# Designing a minibinder for a LiaF-like domain

How can a small protein grip an exposed strand edge, where backbone groups need hydrogen-bond partners and hydrophobic side chains lie among acidic ones? This is the problem posed by the cell wall-active antibiotics response LiaF-like C-terminal domain-containing protein of Corynebacterium durum.

Target sequence: MFQGSIDVSTSDANALDENYAVSNGQVTLNLQDLKPLDKDKTVNVYVDVGTVSVTLPDDVPVEMTAKDSVTLTTPSHKTYNESASGKKLTLNVQVNNGPVTIAE

Starting binder, 76 residues: STTIRKDVDPDGEVSFRLTLPGGVVSDFAPLPAKYAAEAFRFVIEVAEAVAGLSPEEQRAEIARREAEFLAELERQ

Predicted complex (target, then binder):
Amino acid sequence: MFQGSIDVSTSDANALDENYAVSNGQVTLNLQDLKPLDKDKTVNVYVDVGTVSVTLPDDVPVEMTAKDSVTLTTPSHKTYNESASGKKLTLNVQVNNGPVTIAE
Amino acid sequence: STTIRKDVDPDGEVSFRLTLPGGVVSDFAPLPAKYAAEAFRFVIEVAEAVAGLSPEEQRAEIARREAEFLAELERQ
């Protein structure tokens, strides 16, 4: 499993990978500029020890499940931008030891 | 620590930047988005392969591997 940081910035959901996984380090997803999706997309993010940071889009429906060891010790399920047009982005985020940070 | 940055520009091309603990920074050639998954696997493999090498060795090995990767893509 990759050890280090993965930093992703994209306006195109088709360029997102299905999985981002790190043993020790950080995953950062900057999805602020994501364009409306033409098909449903699921992205799984896993960090064993470290952090995940996600900046959410304004114009894409998002369903997020997030679990961490800090404030989201019970898995959190939230939806964002339900009224936005286009297909849904599903984000499944887990950090075993460390926080998940979500910016809207 | 090692960082892989993935960016998709407005034209839909994907680009990767690899930053290594010794300060080596490699900007890989932009590619059409259809190659994003292959390119991501390639950058991960490069990062793992050059771990522990000197900065000069890292730069040389990264350049060699990228040239081979791009040549393989042209053959497709």
């Amino acid at each position: 499993m990759f050890q280090g940081s993965i930093d992703v910035s994209t306006s195109d959901a088709n360029a997102l990978d299905e999985n981002y996984a790190v043993s020790n380090g950080q995953v950062t997803l900057n999805l602020q500029d994501l364009k409306p999706l033409d098909k449903d997309k699921t992205v799984n993010v896993y960090v064993d020890v470290g952090t995940v940071s996600v900046t959410l889009p304004d114009d894409v429906p998002v369903e997020m499940t997030a679990k961490d060891s800090v404030t989201l010790t019970t898995p959190s399920h939230k939806t964002y931008n339900e009224s936005a047009s286009g297909k849904k982005l599903t984000l499944n985020v887990q950090v075993n030891n460390g926080p998940v940070t979500i910016a809207e | 620590s090692t960082t892989i940055r993935k960016d998709v520009d407005p034209d839909g091309e994907v680009s990767f930047r690899l930053t290594l603990p010794g300060g080596v920074v490699s900007d890989f050639a932009p590619l059409p988005a259809k190659y994003a998954a292959e390119a991501f696997r390639f950058v991960i493999e490069v990062a793992e392969a050059v771990a522990g090498l000197s900065p000069e060795e890292q730069r040389a090995e990264i350049a060699r591997r990228e040239a081979e990767f791009l040549a393989e893509l042209e053959r497709q």

Every structure and binding outcome here is computed rather than measured. Each design adds binder mutations to the best design so far, and they carry forward only where stated.

## 1. K6Q

Q: True or false: K6Q changes the starting design's predicted binding very little.

A: False; predicted binding improves, and K6Q carries forward. On the binder's first strand, glutamine keeps lysine's hydrogen bonds to the backbone of target D7, S9 and A15 but loses its salt bridge to target D17. Binder R41 takes over that bridge, while binder A36 and I44 gain packing, which may explain the benefit.

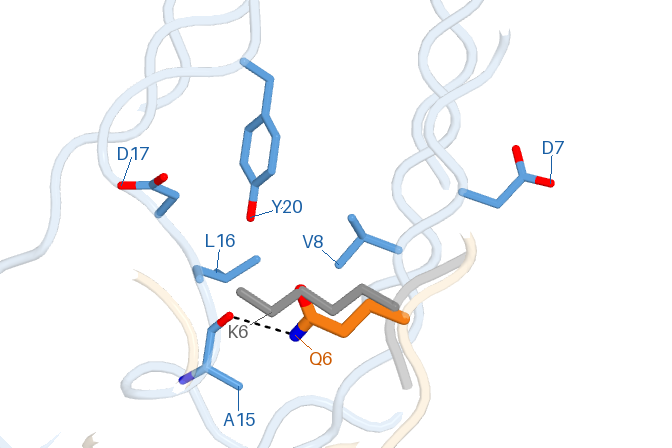
K6Q, old side chain gray and new orange, with target V8, A15 and D17 in blue. Throughout, dashed lines are the polar contacts of just the one model drawn; the discussion ignores those that don't recur across predictions.

## 2. T2I, D7E, R41Y

Q: Plainly, do T2I, D7E and R41Y help or harm predicted binding?

A: They harm it greatly. Strand positions 2 and 7 keep their contacts, but tyrosine on the binder's first helix cannot replace R41's salt bridge to target D17. That loss is a plausible cause, though not isolated here.

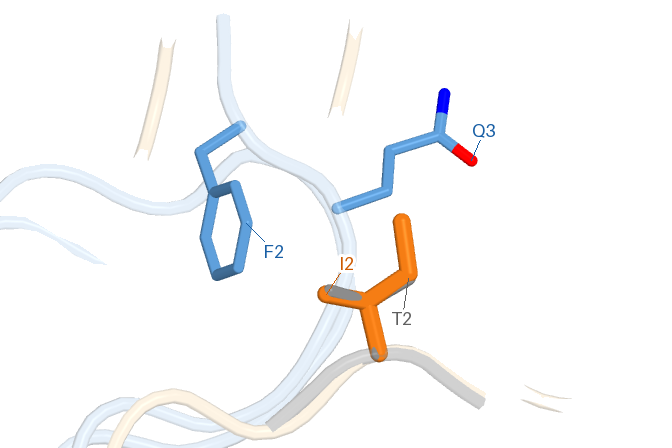
T2I beside target F2 and Q3.

## 3. R41W

Q: Is the effect of R41W on predicted affinity positive, negative or null?

A: Negative. Tryptophan gives up the bridge to target D17 and finds no lasting contact, suggesting that a positive charge suits this position better than an aromatic ring.

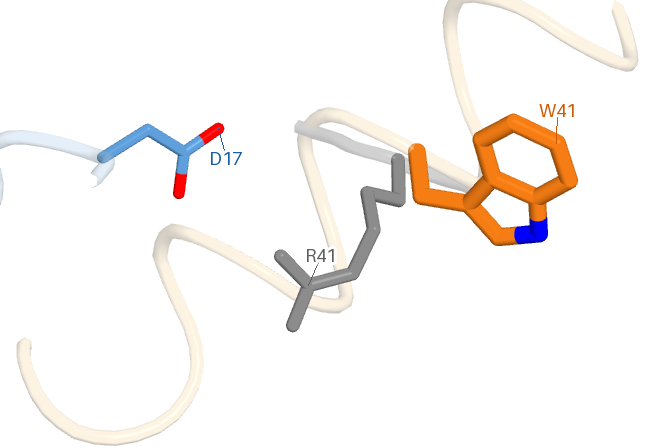
R41W with target D17.

## 4. D7T, G22S, A37P

Q: Do D7T, G22S and A37P undermine what the best design so far does well?

A: No, they improve predicted binding, and all carry forward. In the helix, P37 brushes target N14 and L16 as well as the D17 that alanine grazes. Binder position 7 still skims target S9, loop position 22 stays clear, and binder R5 gains a salt bridge to target D7. No single mutation can take the credit.

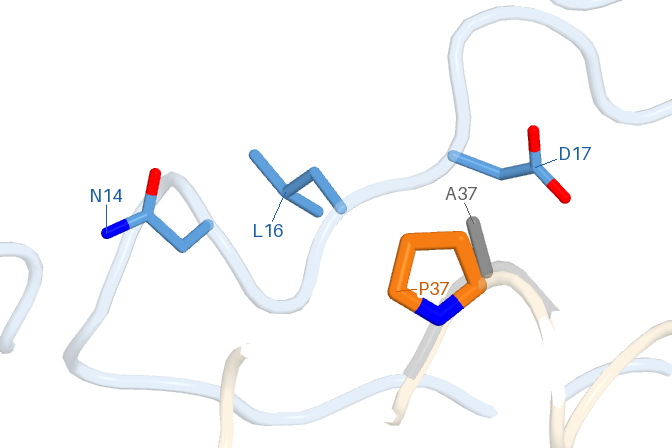
A37P near target N14, L16 and D17.

## 5. T2H, F40W

Q: Do T2H and F40W sacrifice binding strength?

A: Yes, predicted strength falls sharply. Histidine adds a hydrogen bond to the backbone of target Q3, and tryptophan on the helix extends packing from target I6 and Y20 to V8 and D17. These added contacts do not explain the loss.

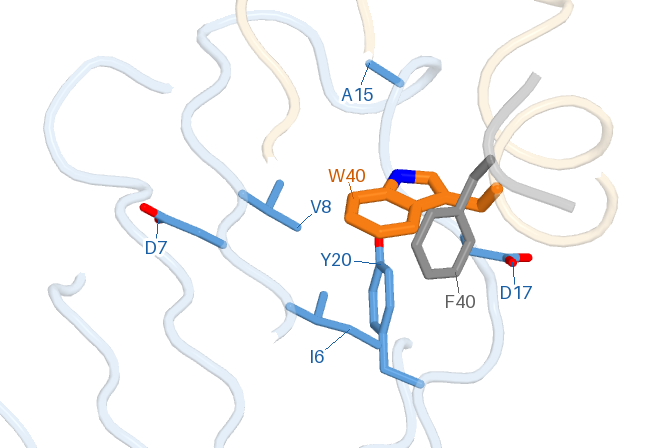
F40W among target I6, V8, D17 and Y20.

## 6. F40T, Q76R

Q: True or false: F40T and Q76R change predicted binding very little.

A: False; predicted binding improves, and both carry forward. Threonine trades phenylalanine's packing against target I6 and Y20 for glancing contact with target D17 and Y20. The binder's terminal position 76 stays off the interface. A smaller residue 40 may let the helix settle better, but neither mutation is tested alone.

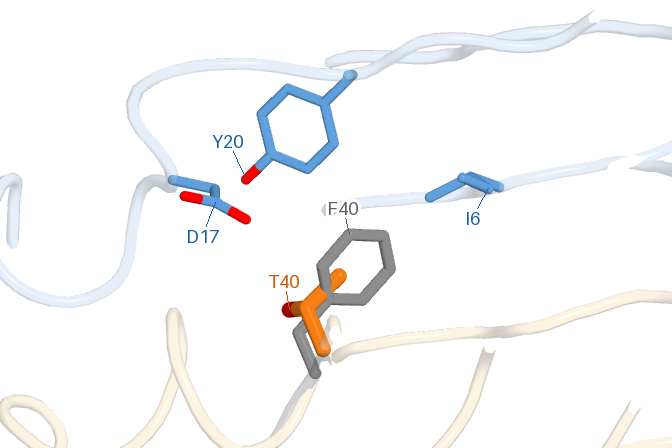
F40T with target I6, D17 and Y20.

## 7. Q6R

Q: Does Q6R help or harm predicted binding?

A: It harms it severely. Glutamine fits against target V8 and A15, whereas the arginine variant cannot be placed reliably. Its long, charged side chain may be hard to accommodate.

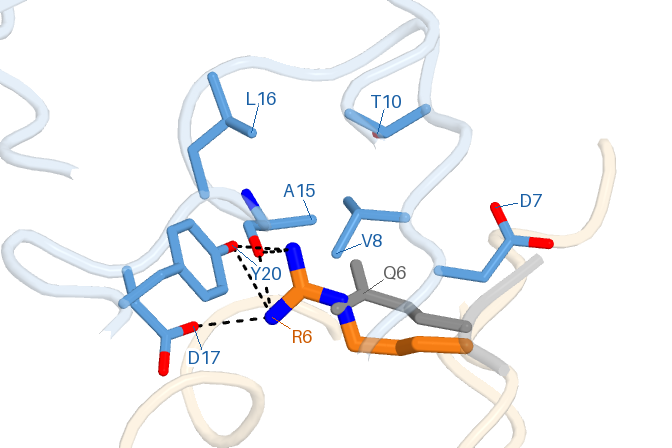
Q6R with target V8, A15 and D17.

## 8. T2I, E48F

Q: Is the effect of T2I and E48F on computed affinity positive, negative or null?

A: Strongly negative. Isoleucine keeps threonine's contacts, and F48 on the helix rests against target F2, which glutamate only grazes. The contacts offer no explanation, though both designs containing T2I fare badly.

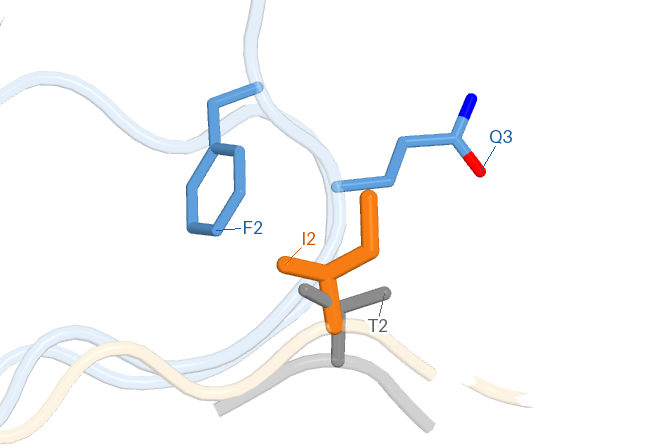
T2I next to target F2 and Q3.

## 9. T3S

Q: Does T3S undermine the best design so far?

A: No, predicted binding keeps pace, though T3S is not adopted. Removing a methyl group from the strand loosens contact with target S5, so that packing seems to matter little.

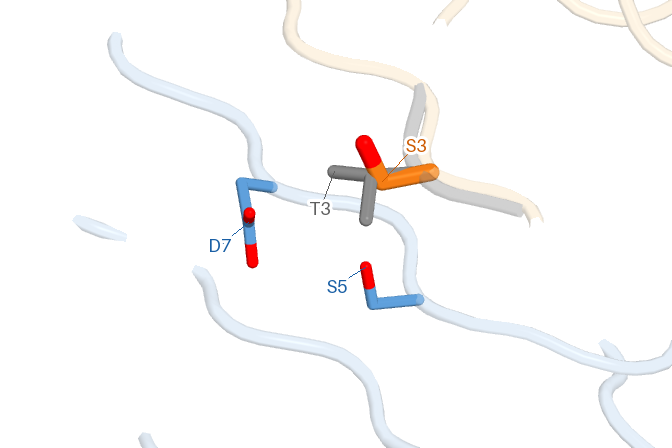
T3S beside target S5 and D7.

## 10. Q6K, P37A, T40F

Q: Do Q6K, P37A and T40F sacrifice binding strength?

A: Yes, the predicted loss is large. Lysine regains its bridge to target D17 and phenylalanine its packing, but binder R41 loses its bridge, and binder residues 33, 36 and 37 lose packing against target D12, A15 and D17. Those helix contacts may be worth more than the restored ones.

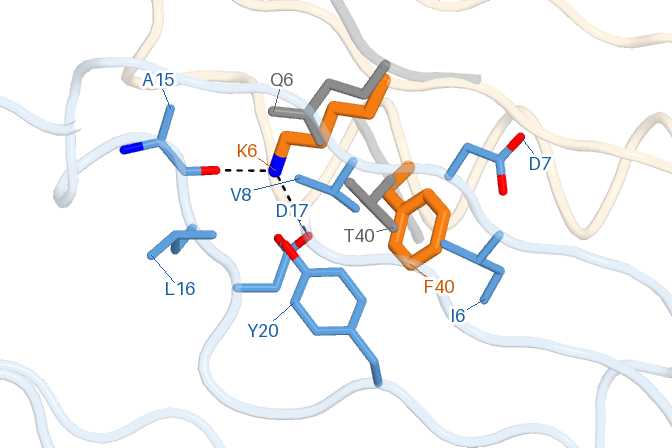
Q6K and T40F with target I6, D17 and Y20.

## 11. Q6R, T7D, P37A

Q: True or false: Q6R, T7D and P37A change predicted binding very little.

A: False; it deteriorates badly. No dependable bound arrangement emerges. Q6R does this alone in design 7, so it may suffice here too.

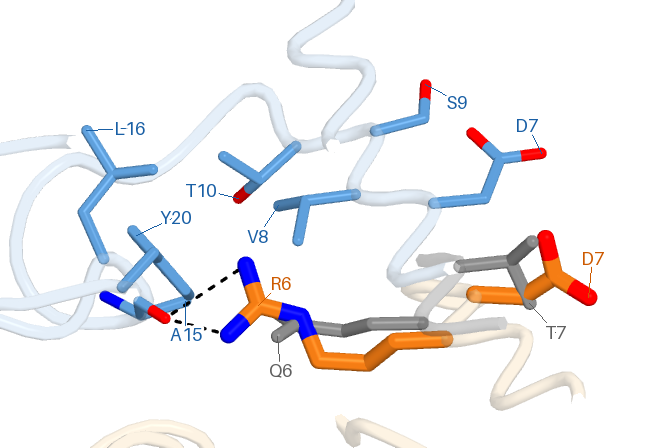
Q6R and T7D with target D7, V8 and S9.

## 12. R5E, Q6A

Q: Do R5E and Q6A help or harm modelled binding?

A: They harm it greatly. The binder shifts, with these positions leaving target D7 through S9 for target T51, V52 and S53. Repulsion between glutamate and target D7, plus the loss of glutamine's side chain, may disfavor the original site.

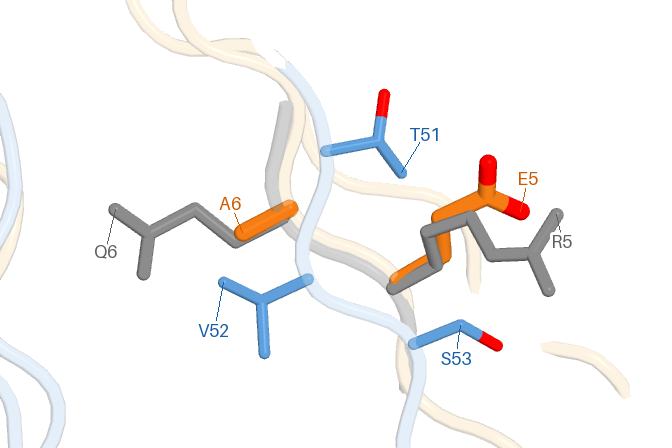
Q6A and R5E by target T51, V52 and S53, with the old binder laid onto the new pose.

## 13. I4S, Q6L

Q: Is the effect of I4S and Q6L on expected affinity positive, negative or null?

A: Very negative. The binder's placement becomes uncertain. Serine lacks the hydrophobic bulk that isoleucine sets against target F2, and leucine's side chain cannot hydrogen-bond to target A15. Either mutation could be responsible.

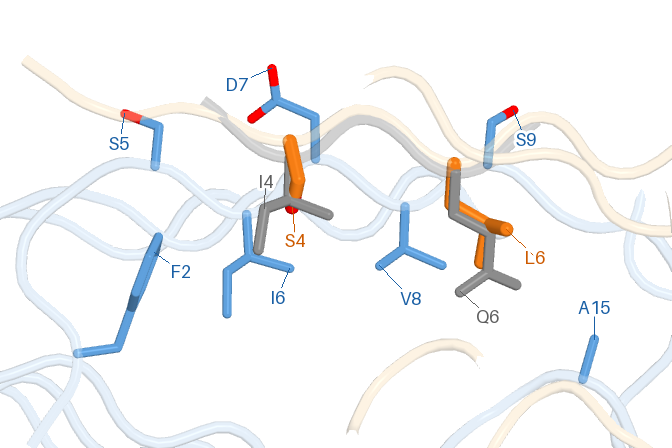
Q6L and I4S laid onto the earlier design's pose, with target F2, V8 and A15.

## 14. V8I, A36F, P37A

Q: Do V8I, A36F and P37A undermine the existing fit?

A: Yes, predicted binding suffers heavily. The original residues nestle against target T10, A15 and D17, while the variant has no trustworthy placement. Crowding by phenylalanine is one possible reason.

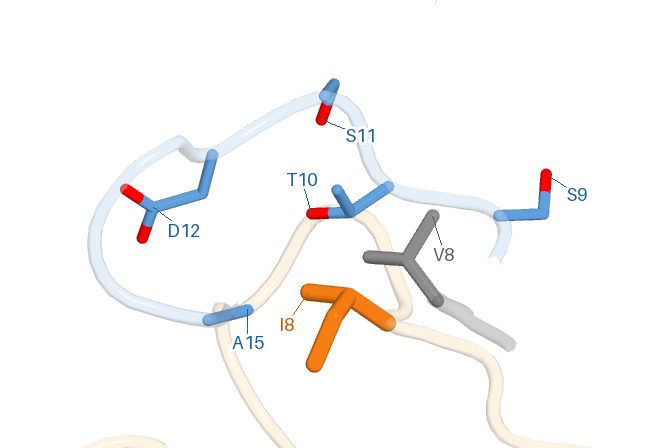
V8I near target S9, T10 and A15.

## 15. R5E, Q6K

Q: Do R5E and Q6K sacrifice binding strength?

A: Yes, predicted strength drops. Glutamate loses the salt bridge to target D7. Lysine bonds to target D17 and Y20, but binder R41 again loses its bridge, suggesting that the two positive side chains compete for one partner.

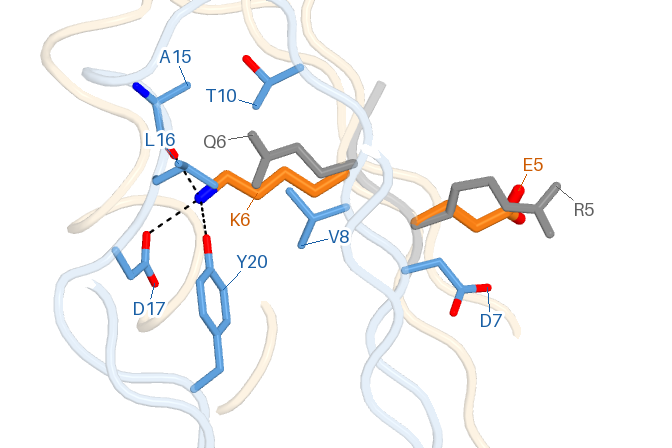
Q6K and R5E with target D7, D17 and Y20.

## 16. Q6M

Q: True or false: Q6M changes predicted binding very little.

A: True, and glutamine stays. Methionine preserves the backbone pairing and packs against target A15 instead of hydrogen-bonding to it. A flexible, uncharged side chain of similar length seems sufficient.

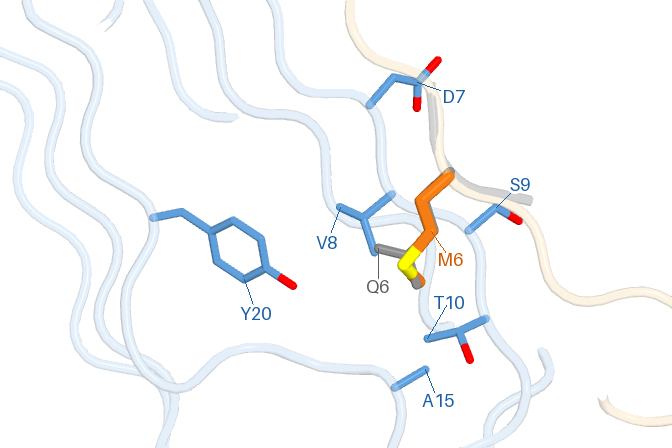
Q6M beside target D7, S9 and A15.

## 17. I4L, Q6M, I44L

Q: Plainly, do I4L, Q6M and I44L help or harm predicted binding?

A: Neither, really, and none is kept. Binder L4 retains its backbone bonds but loses packing against target F2, while L44 on the helix keeps that partner and adds target I6, perhaps compensating. Methionine behaves as before.

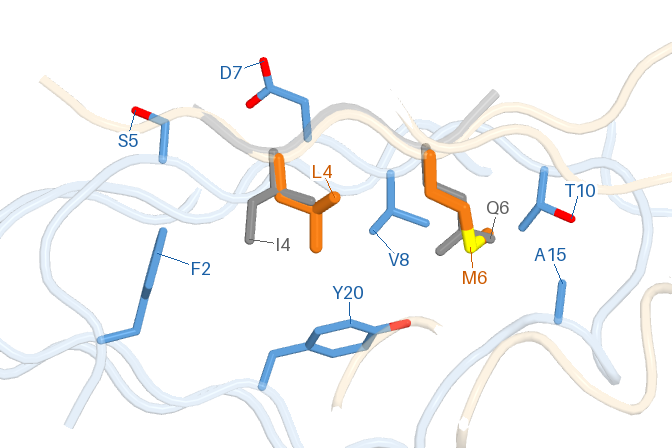
Q6M and I4L with target F2, S5 and A15.

## What this target wants

Design 6 is the best overall, with far better predicted binding than the start. It carries K6Q, D7T, G22S, A37P, F40T and Q76R.

Final sequence: STTIRQTVDPDGEVSFRLTLPSGVVSDFAPLPAKYAPEATRFVIEVAEAVAGLSPEEQRAEIARREAEFLAELERR

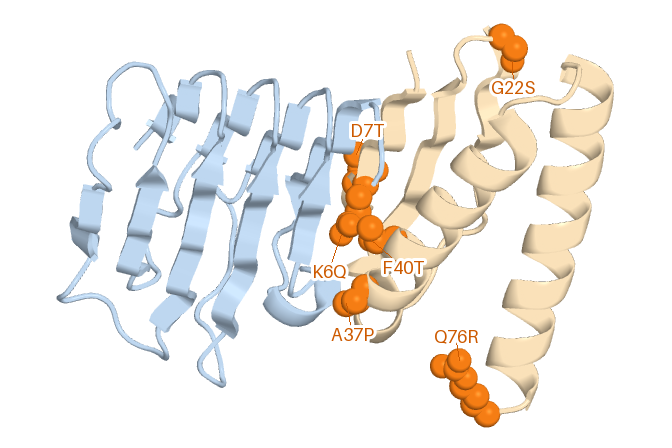
The final complex, target pale blue and binder pale orange, with side chains changed from the start as orange spheres.

The predictions favor a binder strand whose positions 2, 4 and 6 pair with the backbone of target S5, D7 and S9. Along it, they favor threonine at 2, isoleucine or leucine at 4, arginine at 5 facing target D7, and neutral, flexible glutamine or methionine at 6. Position 3 tolerates serine.

On the helix, they favor R41 bridging to target D17 and an aliphatic residue 44 against target F2. Compact A36, P37 and T40 also appear suitable, although that evidence comes from combined mutations.

They disfavor positive charge at binder position 6 and aromatics at 41. Less certainly, they disfavor glutamate at 5 and added bulk at 2, 36 or 40, even where it creates more contacts.